Scientist: The binder covers a patch where histidine-rich helices meet a loop bearing leucine and phenylalanine. The target is a DinB family protein from a Flavobacteriales bacterium: MQPLVAYNVSVLEKIDQVLLQLSDEEMARPSDLLFGSSVGQHFRHILEFYECLLAHVREGSFSYDRRQRNLLIETEVTAARASAVRSISLLNELREDKVLAMESELPDTPDMSSQMTTLKRELAYLADHGVHHLAMIRIALEQELKHVSFPDHLGVAASTRNFRQR

The starting design is an 83-residue minibinder: LTPEQKVEAYLQILEVLANAESLMEDDIEIFIKAFAQAVEEAKKLPPEAKRDAIRQLAGYEEFLRENGGPDAEDALEAFRELQ

Predicted structure:
Amino acid sequence: MQPLVAYNVSVLEKIDQVLLQLSDEEMARPSDLLFGSSVGQHFRHILEFYECLLAHVREGSFSYDRRQRNLLIETEVTAARASAVRSISLLNELREDKVLAMESELPDTPDMSSQMTTLKRELAYLADHGVHHLAMIRIALEQELKHVSFPDHLGVAASTRNFRQR
Amino acid sequence: LTPEQKVEAYLQILEVLANAESLMEDDIEIFIKAFAQAVEEAKKLPPEAKRDAIRQLAGYEEFLRENGGPDAEDALEAFRELQ
Repeated sequence: MQPLVAYNVSVLEKIDQVLLQLSDEEMARPSDLLFGSSVGQHFRHILEFYECLLAHVREGSFSYDRRQRNLLIETEVTAARASAVRSISLLNELREDKVLAMESELPDTPDMSSQMTTLKRELAYLADHGVHHLAMIRIALEQELKHVSFPDHLGVAASTRNFRQR
Repeated sequence: LTPEQKVEAYLQILEVLANAESLMEDDIEIFIKAFAQAVEEAKKLPPEAKRDAIRQLAGYEEFLRENGGPDAEDALEAFRELQ
């Protein structure tokens, strides 16, 4: 449990380190390499998944498909940083694994599917999800905003990094 | 950005997504867009660079076909025409 919490905290800390270097305009600027999306939209996507899971741990049921959206996160650096800090705080409060019900939308029906998962499984998922979105943010920023410096291993999964070092 | 720089960046995006442990529907959409745009930018390259881009894009063709569903059909057709 604790190593996986630490890994997710490190992902959010790397997000925060990049956010500190951006203006609101740079956050919201459309990127050709992101197909018209902004880096802020990618940051919001990562951050809202964390908010969704962590807000519902006690309740025991959640849905990424019905996650609450806060558009300020994609355009205001302070809003995105507040979200990252809040999720780091909640992650550091986790102690034990837990069974959760994940609800998902189905095509062509208003009905939801429900499946069992665990908090550990979802934290592994969010770390991988955050890592590959951070990698895409890095690719775009390296070409489009030369002043931004990146933490080591940003956008590289721990399993990939360990393999490459073998 | 030049067409060469765009192709290089899109190939990096394809590599990131092809190596992810799991992908969401939004991630697949990004993969399709990156592949399609890499094909379009590759058309603008001189012959040696174009052949190299085609070789690298061919490495993602199976992933696109297996994961992209019907939404990948236009991108796969555009790649076939580039060759």

Colleague: Every structure and effect on binding here is computed, a judgment from how a model rates the interface, and none is measured. Each variant is compared with the incumbent, the best design so far.

Scientist: The binder's Asp27, in helix 2, hydrogen-bonds to the target's His133. Tell me plainly whether asparagine in place of Asp27 is predicted to help or harm binding.

Colleague: It harms predicted binding greatly. Asn27 loses that bond and only grazes the target's His132. The side chains are similar in size, so the histidine probably favors the charged carboxylate as a partner.

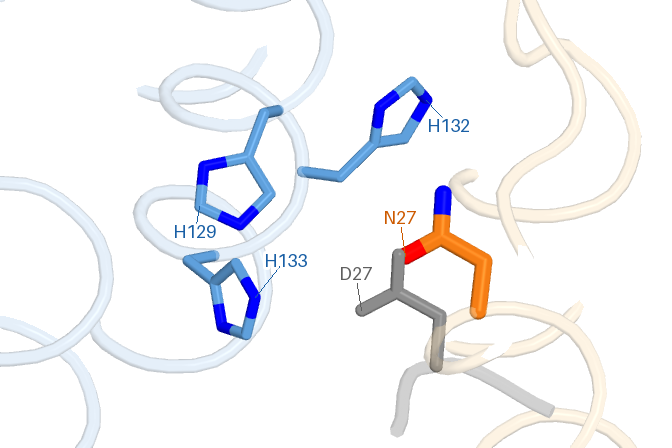
Asparagine in place of Asp27 near the target's His129, His132 and His133, with the old side chain gray, the new one orange and target residues blue. The close-ups each come from a single predicted structure, whose polar contacts are dashed; the description keeps to bonds found in a majority of the models.

Scientist: Does leucine in place of Asp27, that same partner of His133, give better predicted affinity than the incumbent has?

Colleague: No, poorer. Leu27 rests against His133 but cannot hydrogen-bond to it. The binder's Asp26 picks up bonds to the target's His45 and His133, which may soften the loss.

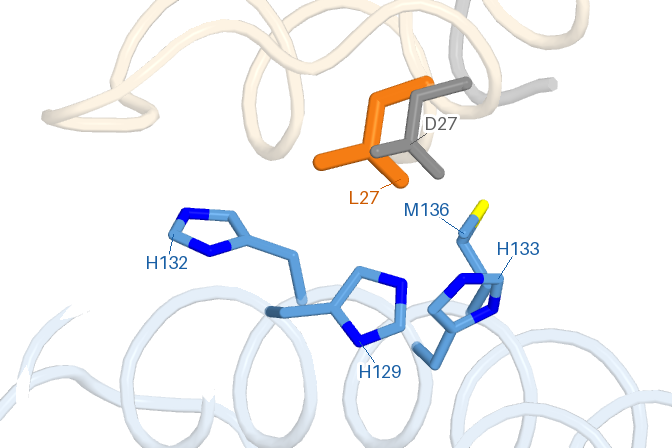
Leucine in place of Asp27, with the target's His129, His132, His133 and Met136.

Scientist: The binder's Ala9, in helix 1, sits against the target's Leu33. Would a variant with glutamine in place of Ala9 be expected to bind less well?

Colleague: Yes, far less well. Gln9 touches Leu33 and the target's Gln143, but the binder's Leu1 loses Gln143, and its Gln12 and Ile13 lose the target's Ile139. Despite new hydrogen bonds elsewhere, the longer side chain seems to disrupt the seating of helix 1.

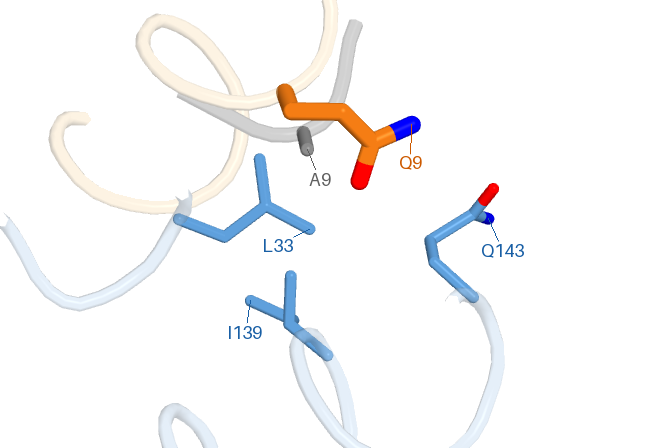
Glutamine in place of Ala9, with the target's Leu33, Ile139 and Gln143.

Scientist: The binder's Met24, in a loop, lies against the target's Phe49 and Tyr125. What happens to predicted affinity with aspartate in place of Met24?

Colleague: It rises, and this variant becomes the incumbent. Asp24 only brushes the target's His45, Tyr125 and His129. Those light contacts hardly explain the gain, though a carboxylate may suit the neighboring histidines.

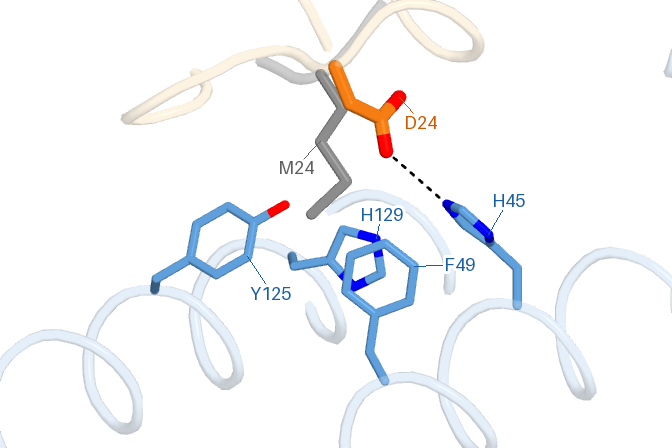
Aspartate in place of Met24, with the target's His45, Phe49, Tyr125 and His129.

Scientist: In helix 1, the binder's Leu17 meets the target's Met136. Does tyrosine in place of Leu17 help or harm in the predictions?

Colleague: It harms, by a wide margin. Tyr17 keeps Met136 and adds the target's His132. The binder's Glu21 gains a hydrogen bond to the target's Ser159 but stops packing against Asp128, and the binder's Ala34 leaves the target's Phe35. The ring may be too bulky here.

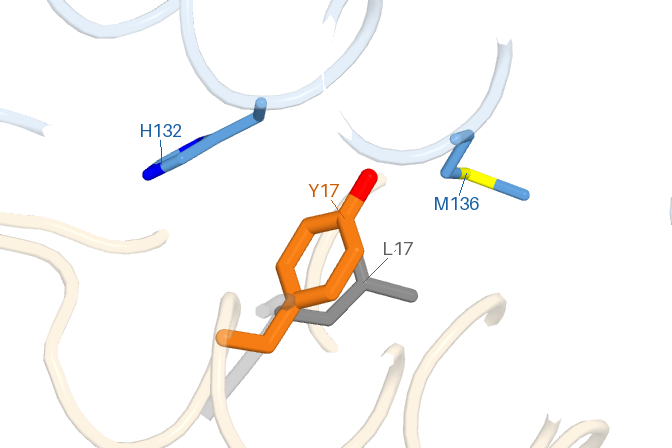
Tyrosine in place of Leu17, with the target's His132 and Met136.

Scientist: Next door, the binder's Val16 touches the target's His132 and Ala135. Does tryptophan in place of Val16 give better computed affinity?

Colleague: No, much poorer. Trp16 keeps only Ala135, and the binder's Glu21 again loses its packing with the target's Asp128. A compact side chain probably fits against this helix better than a broad indole.

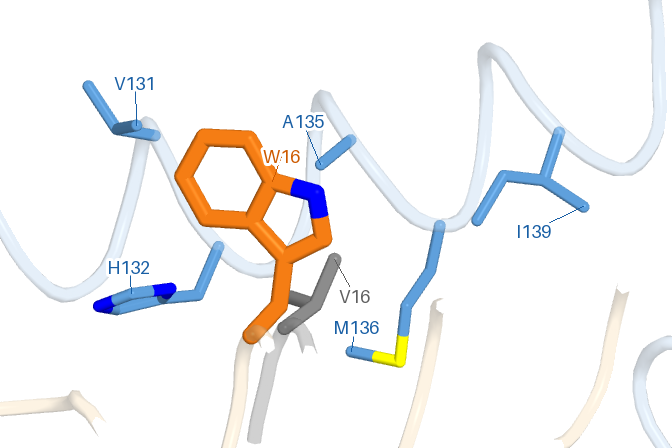
Tryptophan in place of Val16, with the target's Val131, His132, Ala135, Met136 and Ile139.

Scientist: The binder's Gln12, also in helix 1, leans on the target's Ile139. Would isoleucine in place of Gln12 be predicted to bind less well?

Colleague: Yes, much less well. Ile12 still meets Ile139, so the contacts leave the drop unexplained. Matching one hydrophobic residue with another is evidently no guarantee.

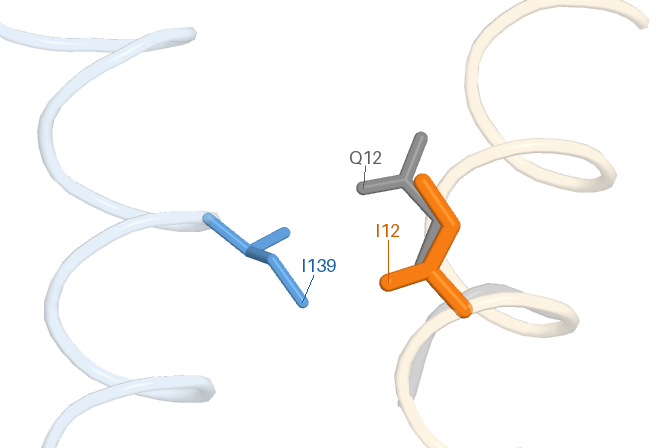
Isoleucine in place of Gln12, with the target's Ile139.

Scientist: The binder's loop residue Glu21 touches the target's Asp128 and makes a backbone hydrogen bond with it, despite their like charges. What happens to modelled affinity with aspartate in place of Glu21?

Colleague: It holds steady, and the incumbent stays. Asp21 keeps the packing, the bond and the nearby like charge. A backbone bond presumably depends little on side-chain length.

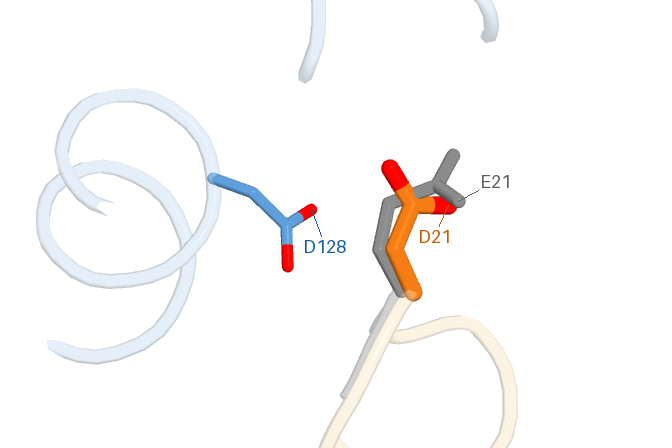
Aspartate in place of Glu21, with the target's Asp128.

Scientist: The binder's Gln5, early in helix 1, has no lasting contact with the target. Is threonine in place of Gln5 predicted to help or harm?

Colleague: It helps, and joins Asp24 in the incumbent. Thr5 settles against the target's Gln143. The short, branched side chain may offer a steadier surface than flexible glutamine at this edge of the interface.

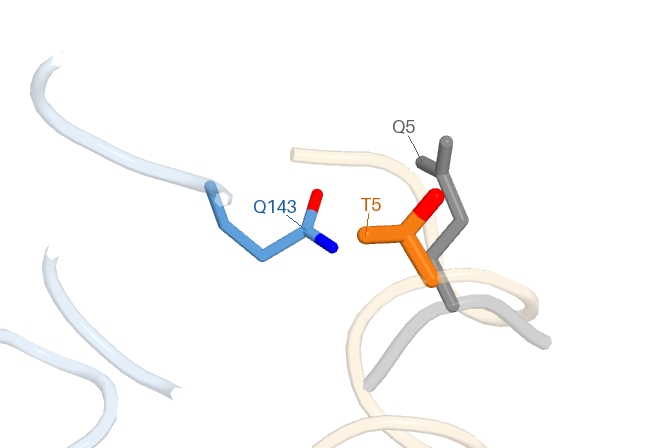
Threonine in place of Gln5, with the target's Gln143.

Scientist: In helix 2, the binder's Gln37 lies against the target's Phe35. Does lysine in place of Gln37 give better predicted affinity?

Colleague: No, about equal, so it is not kept. Lys37 also rests on Phe35, and its added charge seems to matter little here.

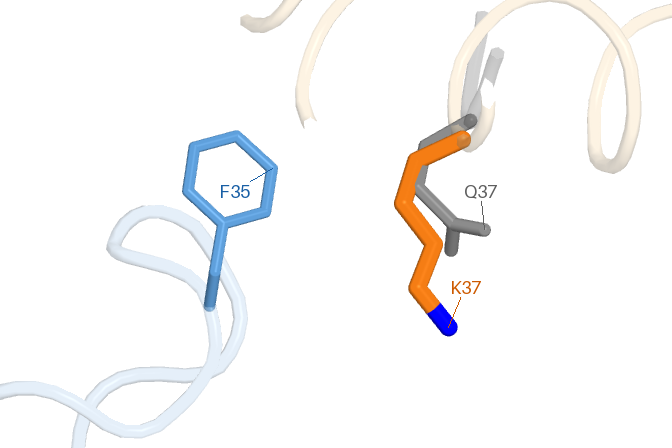
Lysine in place of Gln37, with the target's Phe35.

Scientist: Would serine in place of Gln37, at that same contact with Phe35, be expected to bind less well?

Colleague: No, about as well, and Gln37 stays. Ser37 scarcely reaches Phe35. With long and short replacements both tolerated, this contact probably contributes little.

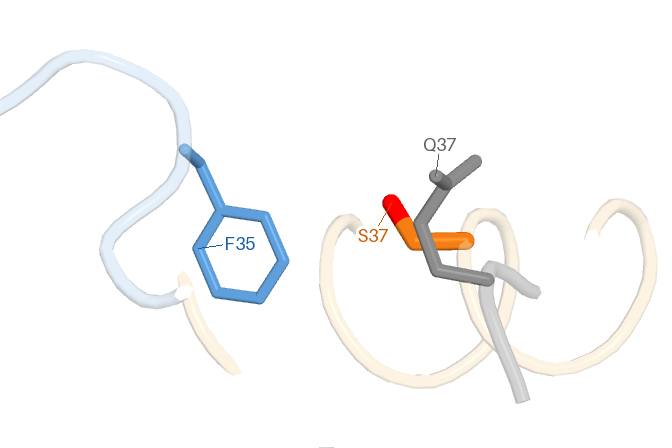
Serine in place of Gln37, with the target's Phe35.

Scientist: The binder's Ile30, in helix 2, touches the target's Phe35 and Met136. What happens to computed affinity with leucine in place of Ile30?

Colleague: It falls. Leu30 keeps both partners, so the contacts alone don't say why. Isoleucine branches closer to the backbone and may fill this space more snugly.

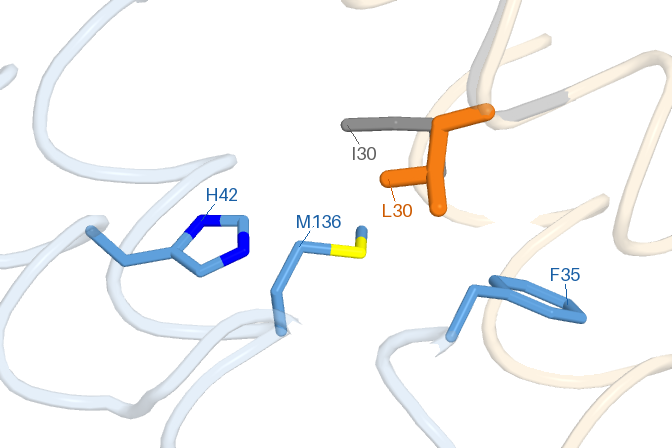
Leucine in place of Ile30, with the target's Phe35, His42 and Met136.

Scientist: The binder's Tyr10, in helix 1, covers the target's Leu33 and Phe35. Does glutamine in place of Tyr10 help or harm predicted binding?

Colleague: Neither, really, so Tyr10 remains. Gln10 still touches Phe35 and hydrogen-bonds to the backbone of Leu33. The target's Asp32 gains a salt bridge with the binder's Lys6 and, through its backbone, a hydrogen bond with the binder's Gln37. These polar links may make up for the missing ring.

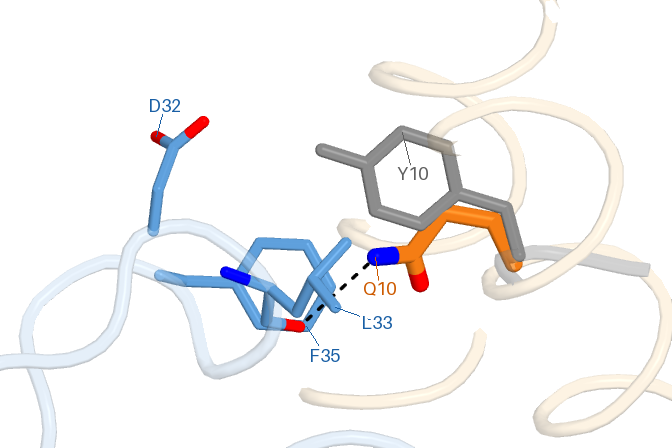
Glutamine in place of Tyr10, with the target's Asp32, Leu33 and Phe35.

Scientist: The binder's Asp26, in helix 2, just grazes the target's His45. Does phenylalanine in place of Asp26 give better modelled affinity?

Colleague: Yes, better, and the swap joins Thr5 and Asp24 in the incumbent. Phe26 nestles against the target's His42, His45 and His133, while the binder's Asp24 gains a hydrogen bond to the target's His129. Histidine rings make good packing partners for an aromatic group, which likely fills space that aspartate leaves open.

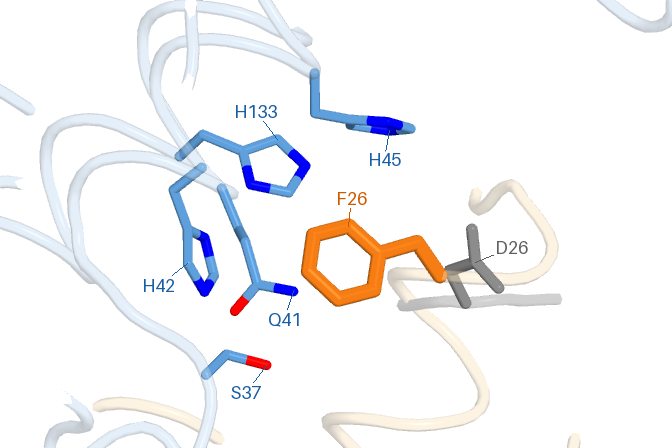
Phenylalanine in place of Asp26, with the target's Ser37, Gln41, His42, His45 and His133.

Scientist: Would tryptophan in place of Phe26, against those same histidines, be predicted to bind less well?

Colleague: No, about as well, and Phe26 stays. Trp26 keeps His42, His45 and His133 and extends to the target's Gln41. There appears to be room for a larger aromatic, but no reward for it.

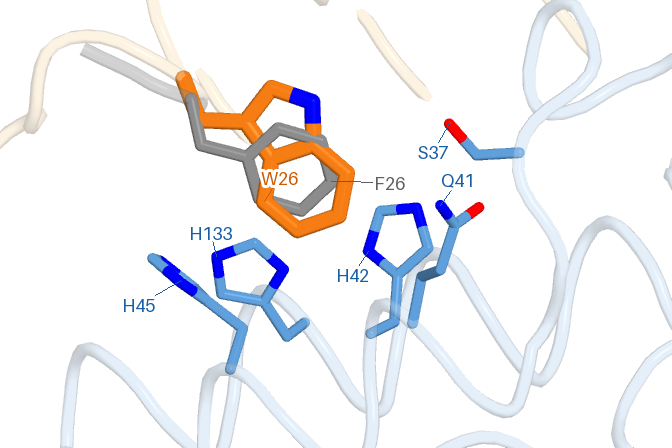
Tryptophan in place of Phe26, with the target's Ser37, Gln41, His42, His45 and His133.

Scientist: Back to the binder's Tyr10, over the target's Leu33 and Phe35. What happens to predicted affinity with lysine in place of Tyr10?

Colleague: It falls. Lys10 retains only Phe35, and the binder's Thr5 loses the target's Gln143. Tyrosine and glutamine each engage Leu33 in their own way, so losing that link may be the cost.

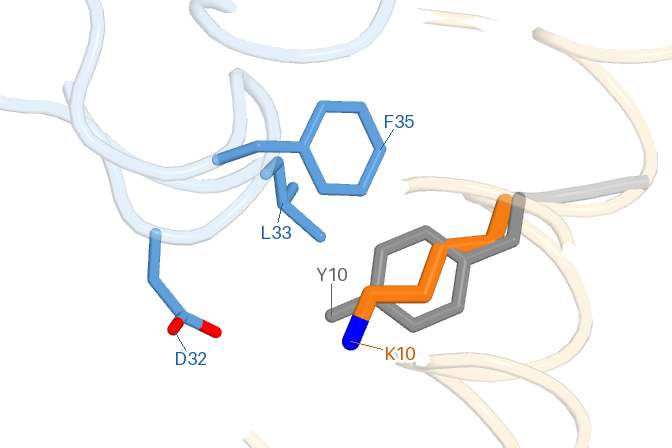
Lysine in place of Tyr10, with the target's Asp32, Leu33 and Phe35.

Scientist: The binder's Asp27 still hydrogen-bonds to the target's His133. Is proline in place of Asp27 expected to help or harm binding?

Colleague: It harms severely. Pro27 has no stable hold on the target, and the binder shifts position. New contacts form, but the binder's Ile13 leaves the target's Phe35, and its Glu21 loses both bond and packing with the target's Asp128. Like asparagine and leucine, proline lacks the carboxylate, and it may also strain the helix.

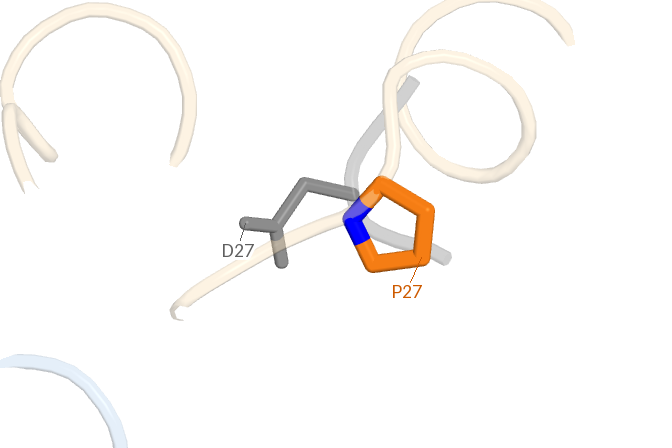
Proline in place of Asp27, with the old binder laid onto the new pose and no target residue close enough to be drawn.

Scientist: The binder's Ala34, in helix 2, sits against the target's Phe35. Does leucine in place of Ala34 give better predicted affinity?

Colleague: No, far poorer. The binder's Leu34 only skims the target's Leu33 and Phe35. The binder's Tyr10 and Ile13 both lose Phe35, and its Thr5 loses the target's Gln143. The extra bulk probably keeps Phe35 from settling between the binder's helices.

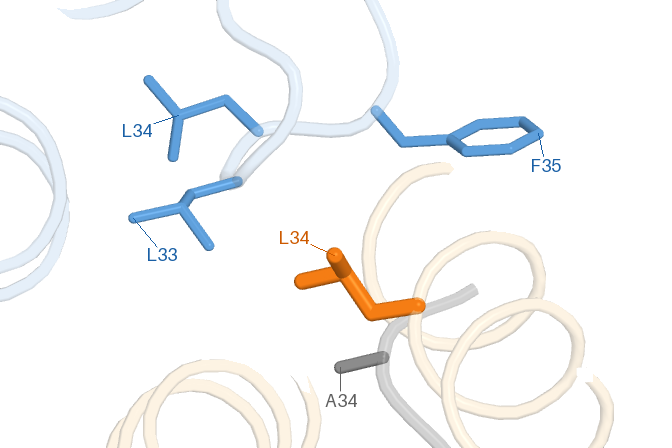
Leucine in place of the binder's Ala34, with the target's Leu33, Leu34 and Phe35.

Scientist: Which design comes out best overall?

Colleague: The one combining Thr5, Asp24 and Phe26. It is predicted to bind far better than the starting design, with a confidently modelled interface in which Asp24 hydrogen-bonds to the target's His45 and His129. Its sequence is: LTPETKVEAYLQILEVLANAESLDEFDIEIFIKAFAQAVEEAKKLPPEAKRDAIRQLAGYEEFLRENGGPDAEDALEAFRELQ

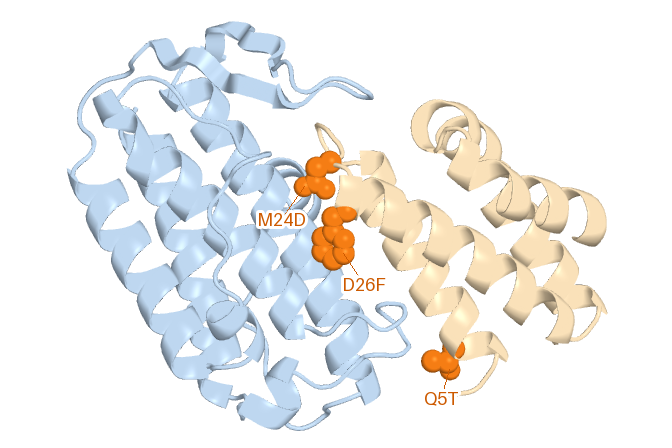
The whole final complex, with the target pale blue, the binder pale orange and the side chains that differ from the start as orange spheres.

Scientist: So what does this target want from a binder?

Colleague: At the target's histidine cluster, the predictions favor aspartates at binder positions 24 and 27, with phenylalanine or tryptophan at 26. Asp27 looks especially important, since every replacement tried lowers predicted binding.

Across the target's Leu33, Phe35, Met136 and Ile139, and the adjoining His132, they favor a close fit: small alanines at binder positions 9 and 34, and the aliphatic Val16, Leu17 and Ile30. Ile13 lies centrally there but is untested. Gln12 is preferred to isoleucine, and Thr5 suits the edge by the target's Gln143. Binder position 10 accepts tyrosine or glutamine, 21 takes either acid, and 37 is permissive.

The predictions argue against added bulk at binder positions 9, 16, 17 and 34, lysine at 10, leucine at 30, and giving up the carboxylate at 27.